A tyrosine on one of the target's helices lies at the heart of this binding site, with greasy leucines and a methionine beside it and positively charged lysines and arginines around the rim. The target is a SWIM-type domain-containing protein from Sulfolobaceae, possibly just one domain of it, and the binder is a nanobody. All structures and effects on binding described here come from computer prediction, and none is measured in a laboratory.

Target sequence: MLYVSRNGKVRINYLKREDSLLIAKGEVASSSKPNVFHKVEIVYSFEKKYLIRGSCDCEISSFYGICKHQLMLLYVSLRARKKISKTL

Starting nanobody: EVKLVESGGGLVQPGGSLRLSCAASGSSIFNIIMGWYRQTPGKQRDLVADILFDELAEYGDSVKGRFTISRDNTKNTVYLQMNSLKPEDTAVYYCYGSAFFTRDYWGQGTQVTVSS

This is the structural model for those sequences.
Amino acid sequence: MLYVSRNGKVRINYLKREDSLLIAKGEVASSSKPNVFHKVEIVYSFEKKYLIRGSCDCEISSFYGICKHQLMLLYVSLRARKKISKTL
Amino acid sequence: EVKLVESGGGLVQPGGSLRLSCAASGSSIFNIIMGWYRQTPGKQRDLVADILFDELAEYGDSVKGRFTISRDNTKNTVYLQMNSLKPEDTAVYYCYGSAFFTRDYWGQGTQVTVSS
């Protein structure tokens, strides 16, 4: 586990930048089920400024393909990349 | 077209408080992140605070514990409660909105001055 958000809702297990892409994998707390975390993976393009790929094991993502958990992982990952770099 | 309108700036003594508001108006808004940056003359804009939906907030190191960001999605409005203000908080505060699929939007700025 590389990083945990201040409220504990987002846990980053993998974070890497390859050229213009940000690849993140982690866990995001369910808002409806206490103590449940969803597995989330994203690939974000800095060049195109959107998610190229994303997955989540929540019901919303299974039905719609995208969910707020993916966006929460992205938000934290963009901030954590800066903090992780300063620590290492 | 998205417009961001800040209000609540002004002059306040050290130790005082101000509450900034920023309302988003225009076509249907996908401003997933809303928040504030601040700028003093000759410097780059620095993050003060932003908030994703109403779930996740981040603060600049110099304002942690003194400032609180909150958001009312029913009014497309974000608020910044600024307590224990210091002279170094003097700046123009810019509201911004960001969506991962669109460009960032910026307000015109509101002056906050903390002076004896």

Numbering runs sequentially along each chain and follows no antibody scheme. The central tyrosine is target Tyr75. Every swap is in the nanobody, and each mutant is built on and compared with the baseline, the best design so far.

Problem: Asp50 in CDR2 lies against target Tyr75, hydrogen bonds to it and forms a salt bridge with Arg79. What does Asp50Gln do?

Solution: Predicted affinity decreases, and the mutant has no reliable pose. Glutamine can still hydrogen bond, but it is longer and neutral, so it probably serves the arginine less well. The starting design remains the baseline.

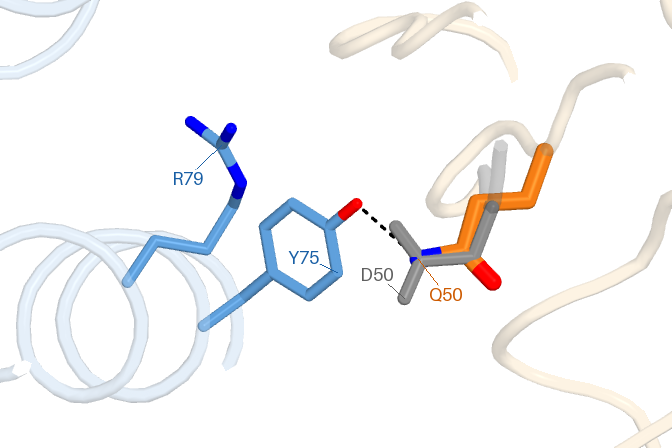
Asp50Gln beside target Tyr75 and Arg79, with the old side chain gray, the new one orange and target residues blue. Dashes in these pictures mark polar contacts in a single prediction; some don't hold up in repeat predictions, and the text doesn't count them.

Problem: In CDR2, Phe53 rests on target Lys68 and Leu71, and Leu56 on Met72 and Tyr75. How does Phe53Trp + Leu56Ile fare?

Solution: It comes out far behind in the prediction and is dropped. No dependable pose emerges. Both swaps stay hydrophobic, so the larger ring or the shifted branch may fit the helix poorly.

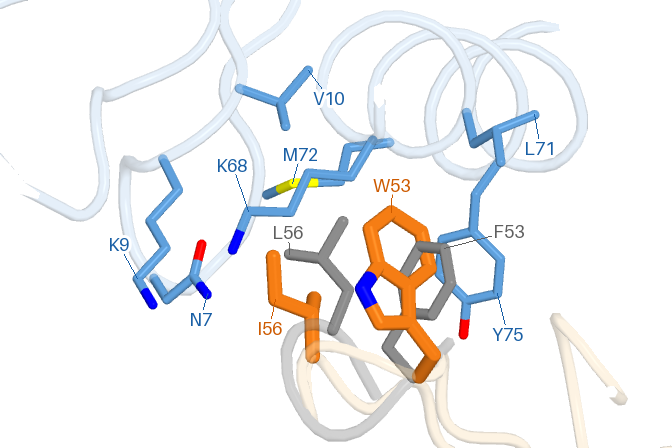
Phe53Trp + Leu56Ile with target Lys68, Leu71, Met72 and Tyr75.

Problem: Ile32 in CDR1 touches target Leu71, while Glu58 in CDR2 lies against Tyr75 and Arg79 and has a backbone hydrogen bond with Tyr75. What follows from Ile32His + Glu58Trp?

Solution: Predicted affinity increases, and both swaps enter the baseline. His32 has no lasting contact. Trp58 keeps the backbone bond and lies on Arg79, and binder Leu56 gains target Val10. A broad aromatic ring suits arginine's flat, charged end, which may explain the gain, though neither swap is tested alone.

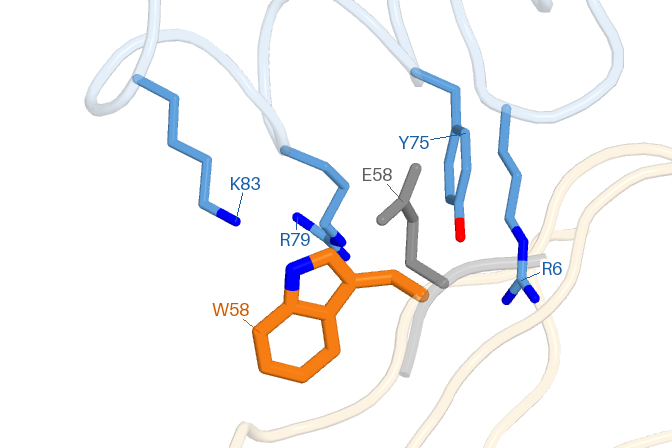
Glu58Trp with target Arg6, Tyr75, Arg79 and Lys83.

Problem: Asp50 holds target Tyr75 and Arg79, and Leu56 now nestles among Val10, Met72, Tyr75 and Val76. What happens with Asp50Asn + Leu56Phe?

Solution: Predicted affinity is much lower, so the baseline stands. The model cannot place this mutant with confidence. Asparagine removes the charge, as glutamine did, and phenylalanine may overfill the leucine's niche; either could be responsible.

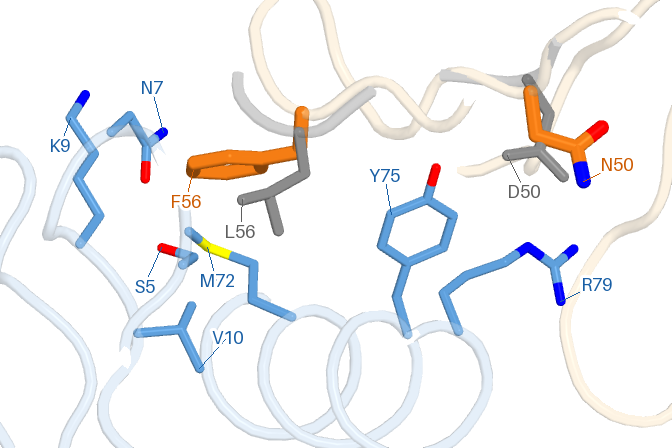
Asp50Asn + Leu56Phe with target Val10, Met72, Tyr75 and Arg79.

Problem: Phe53 covers target Lys68, Leu71 and Met72, Leu56 fills its niche by Val10, and Phe100 in CDR3 only grazes Lys49. What about Phe53Ile + Leu56Ile + Phe100Tyr?

Solution: Predicted affinity decreases sharply, and none of the swaps is kept. With the pose uncertain, new contacts cannot be read. Isoleucine branches close to the backbone and may not follow the surface as the original CDR2 residues do.

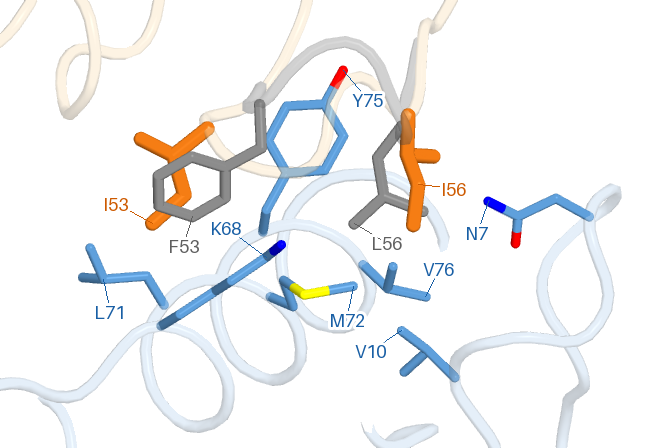
Phe53Ile and Leu56Ile with target Val10, Lys68, Leu71, Met72 and Tyr75.

Problem: Leu52 in CDR2 sits on target Leu71, Met72 and Tyr75, Phe53 on Lys68, Leu71 and Met72, and Trp58 on Arg79. Where does Leu52Ile + Phe53Glu + Trp58Ala land?

Solution: It lands far behind the baseline in the prediction and is discarded. No trustworthy pose is found. Removing both aromatic rings and putting a charge on a greasy patch probably gives up too much packing.

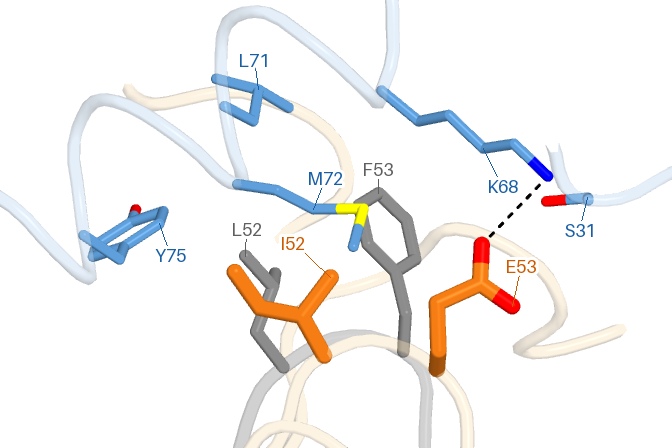
Leu52Ile and Phe53Glu with target Lys68, Leu71, Met72 and Tyr75.

Problem: Ala57 in CDR2 brushes target Tyr75, and Thr102 in CDR3 brushes Lys49 and Tyr50. What is the effect of Ala57Ser + Thr102Gly?

Solution: Predicted affinity is essentially unchanged, and the baseline stays. Ser57 still only skims Tyr75, Gly102 has no stable contact, and binder Phe101 picks up target Ile66. Small changes at such marginal contacts seem to matter little.

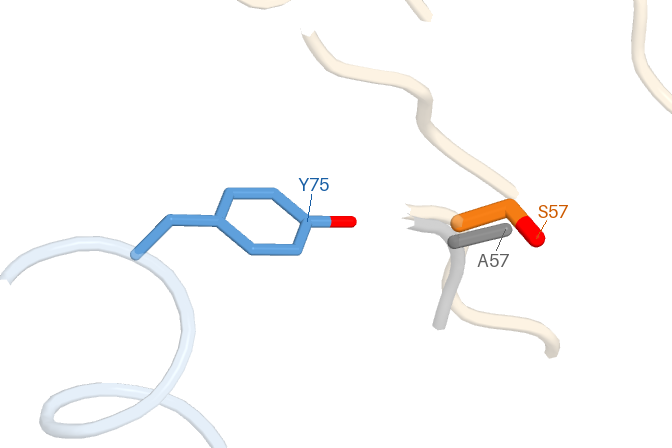
Ala57Ser beside target Tyr75.

Problem: Asp104 in CDR3 makes no lasting contact with the target. What does Asp104Glu do?

Solution: The mutant comes out ahead in the prediction and becomes the baseline. Glu104 carries the same charge on a longer arm but has no lasting contact either, so the contacts do not explain the gain.

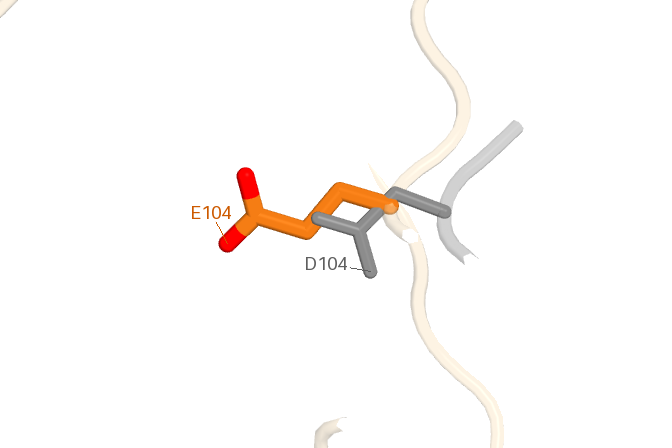
Asp104Glu, with no target residue near enough to be drawn.

Problem: In this baseline, Phe100 rests on target Leu71. How does Phe100Val compare?

Solution: Predicted affinity is lower, and phenylalanine stays. Val100 still touches Leu71, but the smaller side chain probably covers less of the hydrophobic surface.

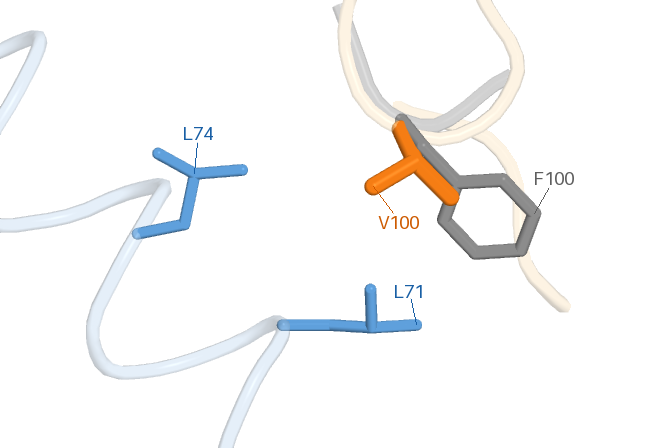
Phe100Val with target Leu71 and Leu74.

Problem: In CDR3, Tyr96 hydrogen bonds to target Arg79, while Phe101 sits among Tyr44, Leu74, Tyr75 and Leu78 and has a backbone hydrogen bond with Tyr44. What comes of Tyr96Phe + Phe101Glu?

Solution: There is a large decrease in predicted affinity, and the pair is set aside. Phe96 lacks the hydroxyl that bonded to Arg79. Glu101 leaves the hydrophobic pocket, pairing backbone to backbone with target Lys49 and lying on Tyr50. Binder Phe100 gains Leu74, while Leu56 loses Val10. The vacated pocket and the lost hydrogen bond could both contribute.

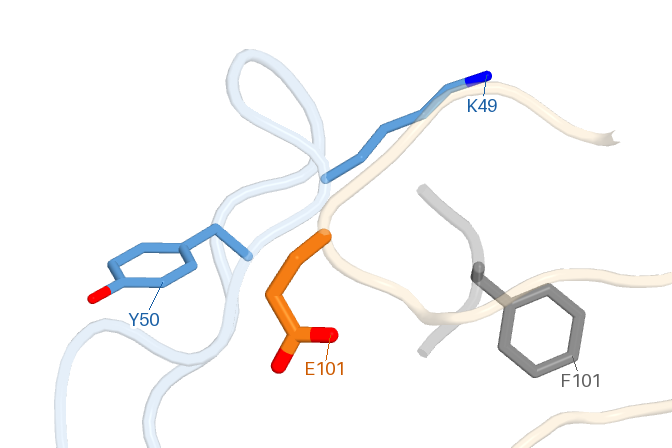
Phe101Glu with target Lys49 and Tyr50.

Problem: Phe53 spans target Lys68, Leu71 and Met72. What does Phe53Ile do on its own?

Solution: Predicted affinity decreases steeply, so the ring is retained. Ile53 makes only glancing contact with Met72. Binder Glu55 also loses its salt bridge to Lys68, and Leu56 loses Val10, which suggests that the phenylalanine helps seat the whole loop.

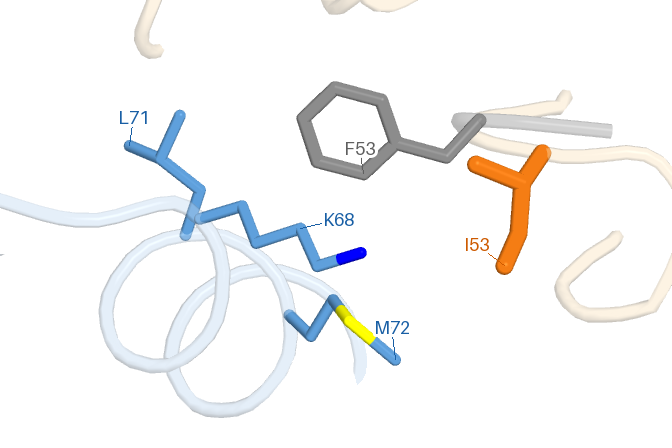
Phe53Ile with target Lys68, Leu71 and Met72.

Problem: Glu55 in CDR2 forms salt bridges with target Lys9 and Lys68 and a backbone hydrogen bond with Asn7. How does Glu55Asp fare?

Solution: It falls far behind in the prediction and is not adopted. Asp55 keeps Asn7 and Lys9 but loses Lys68. The charge is the same, so the likely cause is reach: the shorter side chain cannot serve both lysines.

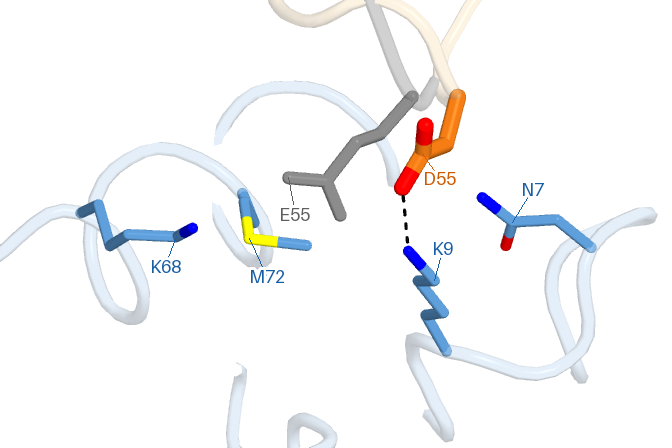
Glu55Asp with target Asn7, Lys9, Lys68 and Met72.

Problem: Phe53 lies on the target helix around Leu71, Glu55 links Lys9 and Lys68, and Tyr96 bonds to Arg79. What happens with Phe53Asp + Glu55Arg + Tyr96Phe?

Solution: Predicted affinity is far lower, and the baseline holds. The pose is unresolved. An arginine between lysines should be repelled, an aspartate cannot replace the ring's packing, and Phe96 has no hydroxyl, but their shares cannot be separated.

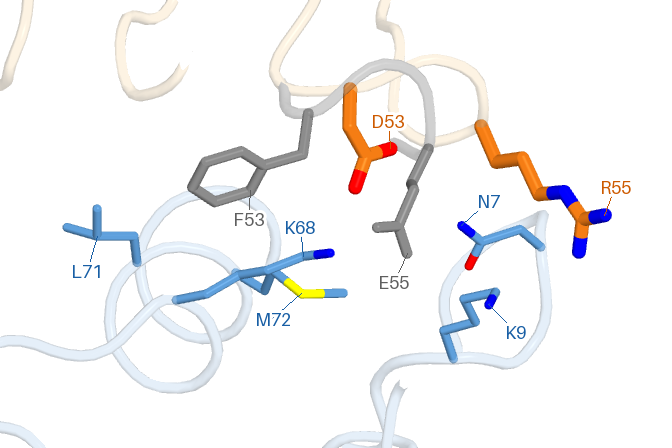
Phe53Asp and Glu55Arg with target Asn7, Lys9, Lys68, Leu71 and Met72.

Problem: Phe100 touches target Leu71, Phe101 occupies the pocket between Tyr44 and Tyr75, and Thr102 grazes Lys49. What does Phe100Tyr + Phe101Ser + Thr102Val give?

Solution: Predicted affinity decreases greatly, and the swaps go no further. Tyr100 moves onto target Tyr44, Leu74 and Leu78, Ser101 just skims Lys49 and Tyr50, and Val102 has no steady partner. The neighbouring ring appears to be an incomplete substitute for Phe101.

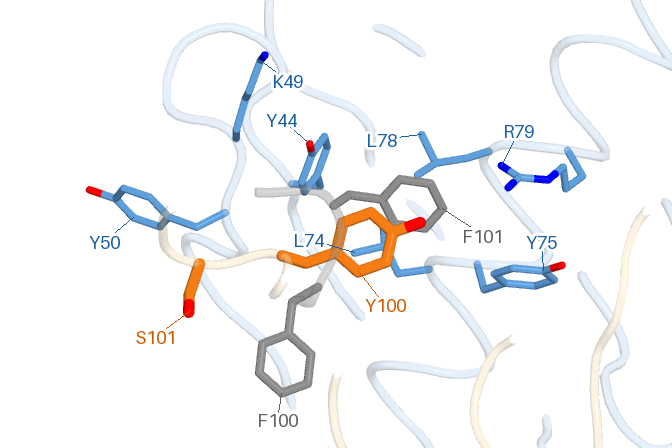
Phe100Tyr and Phe101Ser with target Tyr44, Lys49, Tyr50, Leu74 and Leu78.

Problem: Phe101 is surrounded by target Tyr44, Leu74, Tyr75 and Leu78. What is the result of Phe101Trp alone?

Solution: The prediction puts it far behind, and Phe101 remains. Trp101 lies on target Tyr50, Ile66 and Leu71 instead, with a backbone-to-backbone bond to Lys49. The larger ring probably does not fit the pocket, and its new contacts do not seem to compensate.

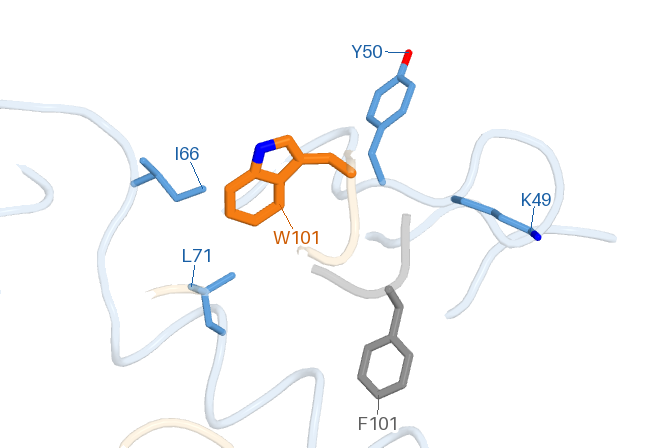
Phe101Trp with target Lys49, Tyr50, Ile66 and Leu71.

Problem: Phe100 lies against target Leu71. What about Phe100Ile?

Solution: Predicted affinity decreases, leaving the baseline as it is. Ile100 touches Leu74 as well as Leu71, so the contacts alone do not explain the loss. Together with the valine result, it suggests that a flat ring suits this spot better than a branched chain.

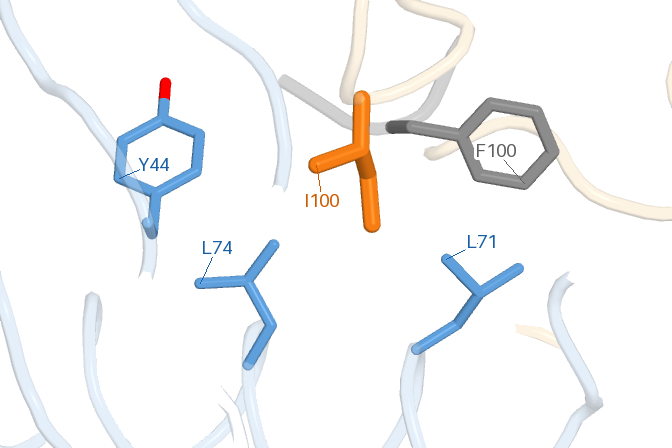
Phe100Ile with target Tyr44, Leu71 and Leu74.

Problem: Leu52 rests on target Met72 and Tyr75, Glu55 pairs with Lys9 and Lys68, and Phe101 fills the pocket by Tyr44. How does Leu52Phe + Glu55Lys + Phe101Tyr compare?

Solution: Predicted affinity is much lower, and the mutant is dropped. It has no convincing pose. Lys55 would face like charges, and the added bulk at 52 or the hydroxyl at 101 may also interfere.

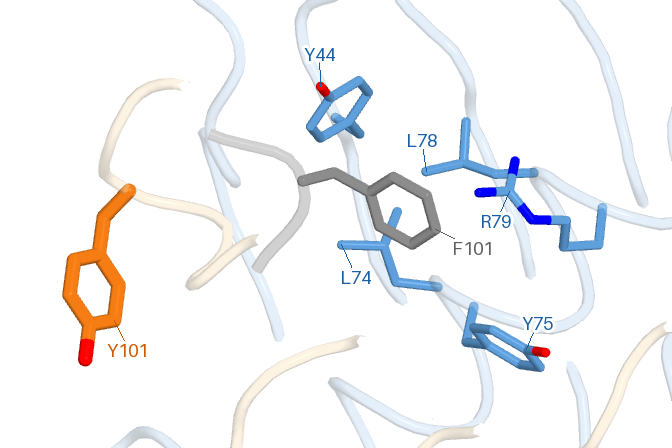
Phe101Tyr with target Tyr44, Leu74, Tyr75, Leu78 and Arg79.

Problem: Ile33 in CDR1 leans on target Tyr75, Ala57 brushes it, and Tyr59 in CDR2 has no lasting contact. What follows from Ile33Val + Ala57Thr + Tyr59Asp?

Solution: Predicted affinity is higher, and all three swaps join the baseline. Val33 stays on Tyr75. Thr57 forms hydrogen bonds with target Arg6, including a backbone one, and Asp59 makes a salt bridge to the same arginine. Engaging this loop residue plausibly brings the gain, though no swap can be credited alone.

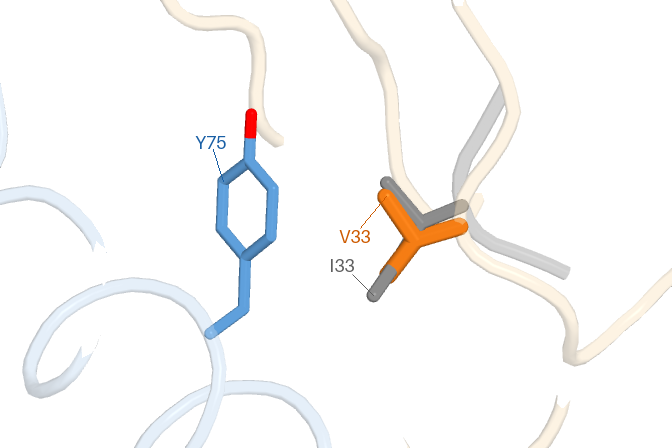
Ile33Val beside target Tyr75.

That mutant is the best design overall, with predicted affinity far higher than at the start and a confidently modelled interface. It carries Ile32His + Ile33Val + Ala57Thr + Glu58Trp + Tyr59Asp + Asp104Glu. In its model, Trp58 lies against target Tyr3, Arg79, Ala80 and Lys83, and Glu104 forms a salt bridge with Lys49.

Final nanobody: EVKLVESGGGLVQPGGSLRLSCAASGSSIFNHVMGWYRQTPGKQRDLVADILFDELTWDGDSVKGRFTISRDNTKNTVYLQMNSLKPEDTAVYYCYGSAFFTREYWGQGTQVTVSS

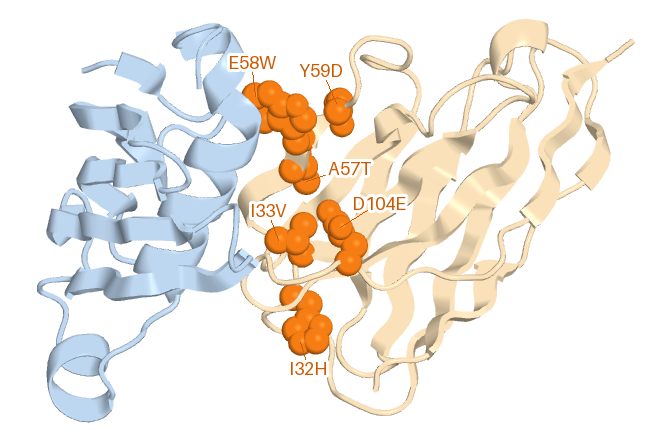
The final complex, with the target pale blue, the binder pale orange and side chains that differ from the start as orange spheres.

For this target, the predictions favor closely fitted hydrophobic side chains along the Tyr75 helix. Binder Phe53 covers target Lys68, Leu71 and Met72, Phe101 fills the pocket of Tyr44, Leu74, Tyr75 and Leu78, and Phe100 adds a ring on Leu71. Leu52, Leu56 and Trp58 complete the packing, though the evidence for them comes only from combined swaps.

Around that core, the predictions favor acidic and hydrogen-bonding partners for the target's basic residues: Asp50 and Tyr96 for Arg79, a full-length Glu55 for Lys9 and Lys68, and Thr57 and Asp59 for Arg6. They disfavor neutralizing position 50, shortening the acid at 55 or making it positive, trading the rings at 53 and 100 for branched chains, and putting a larger or polar side chain at 101. Even swaps that look conservative can lower predicted affinity here when they change reach or shape.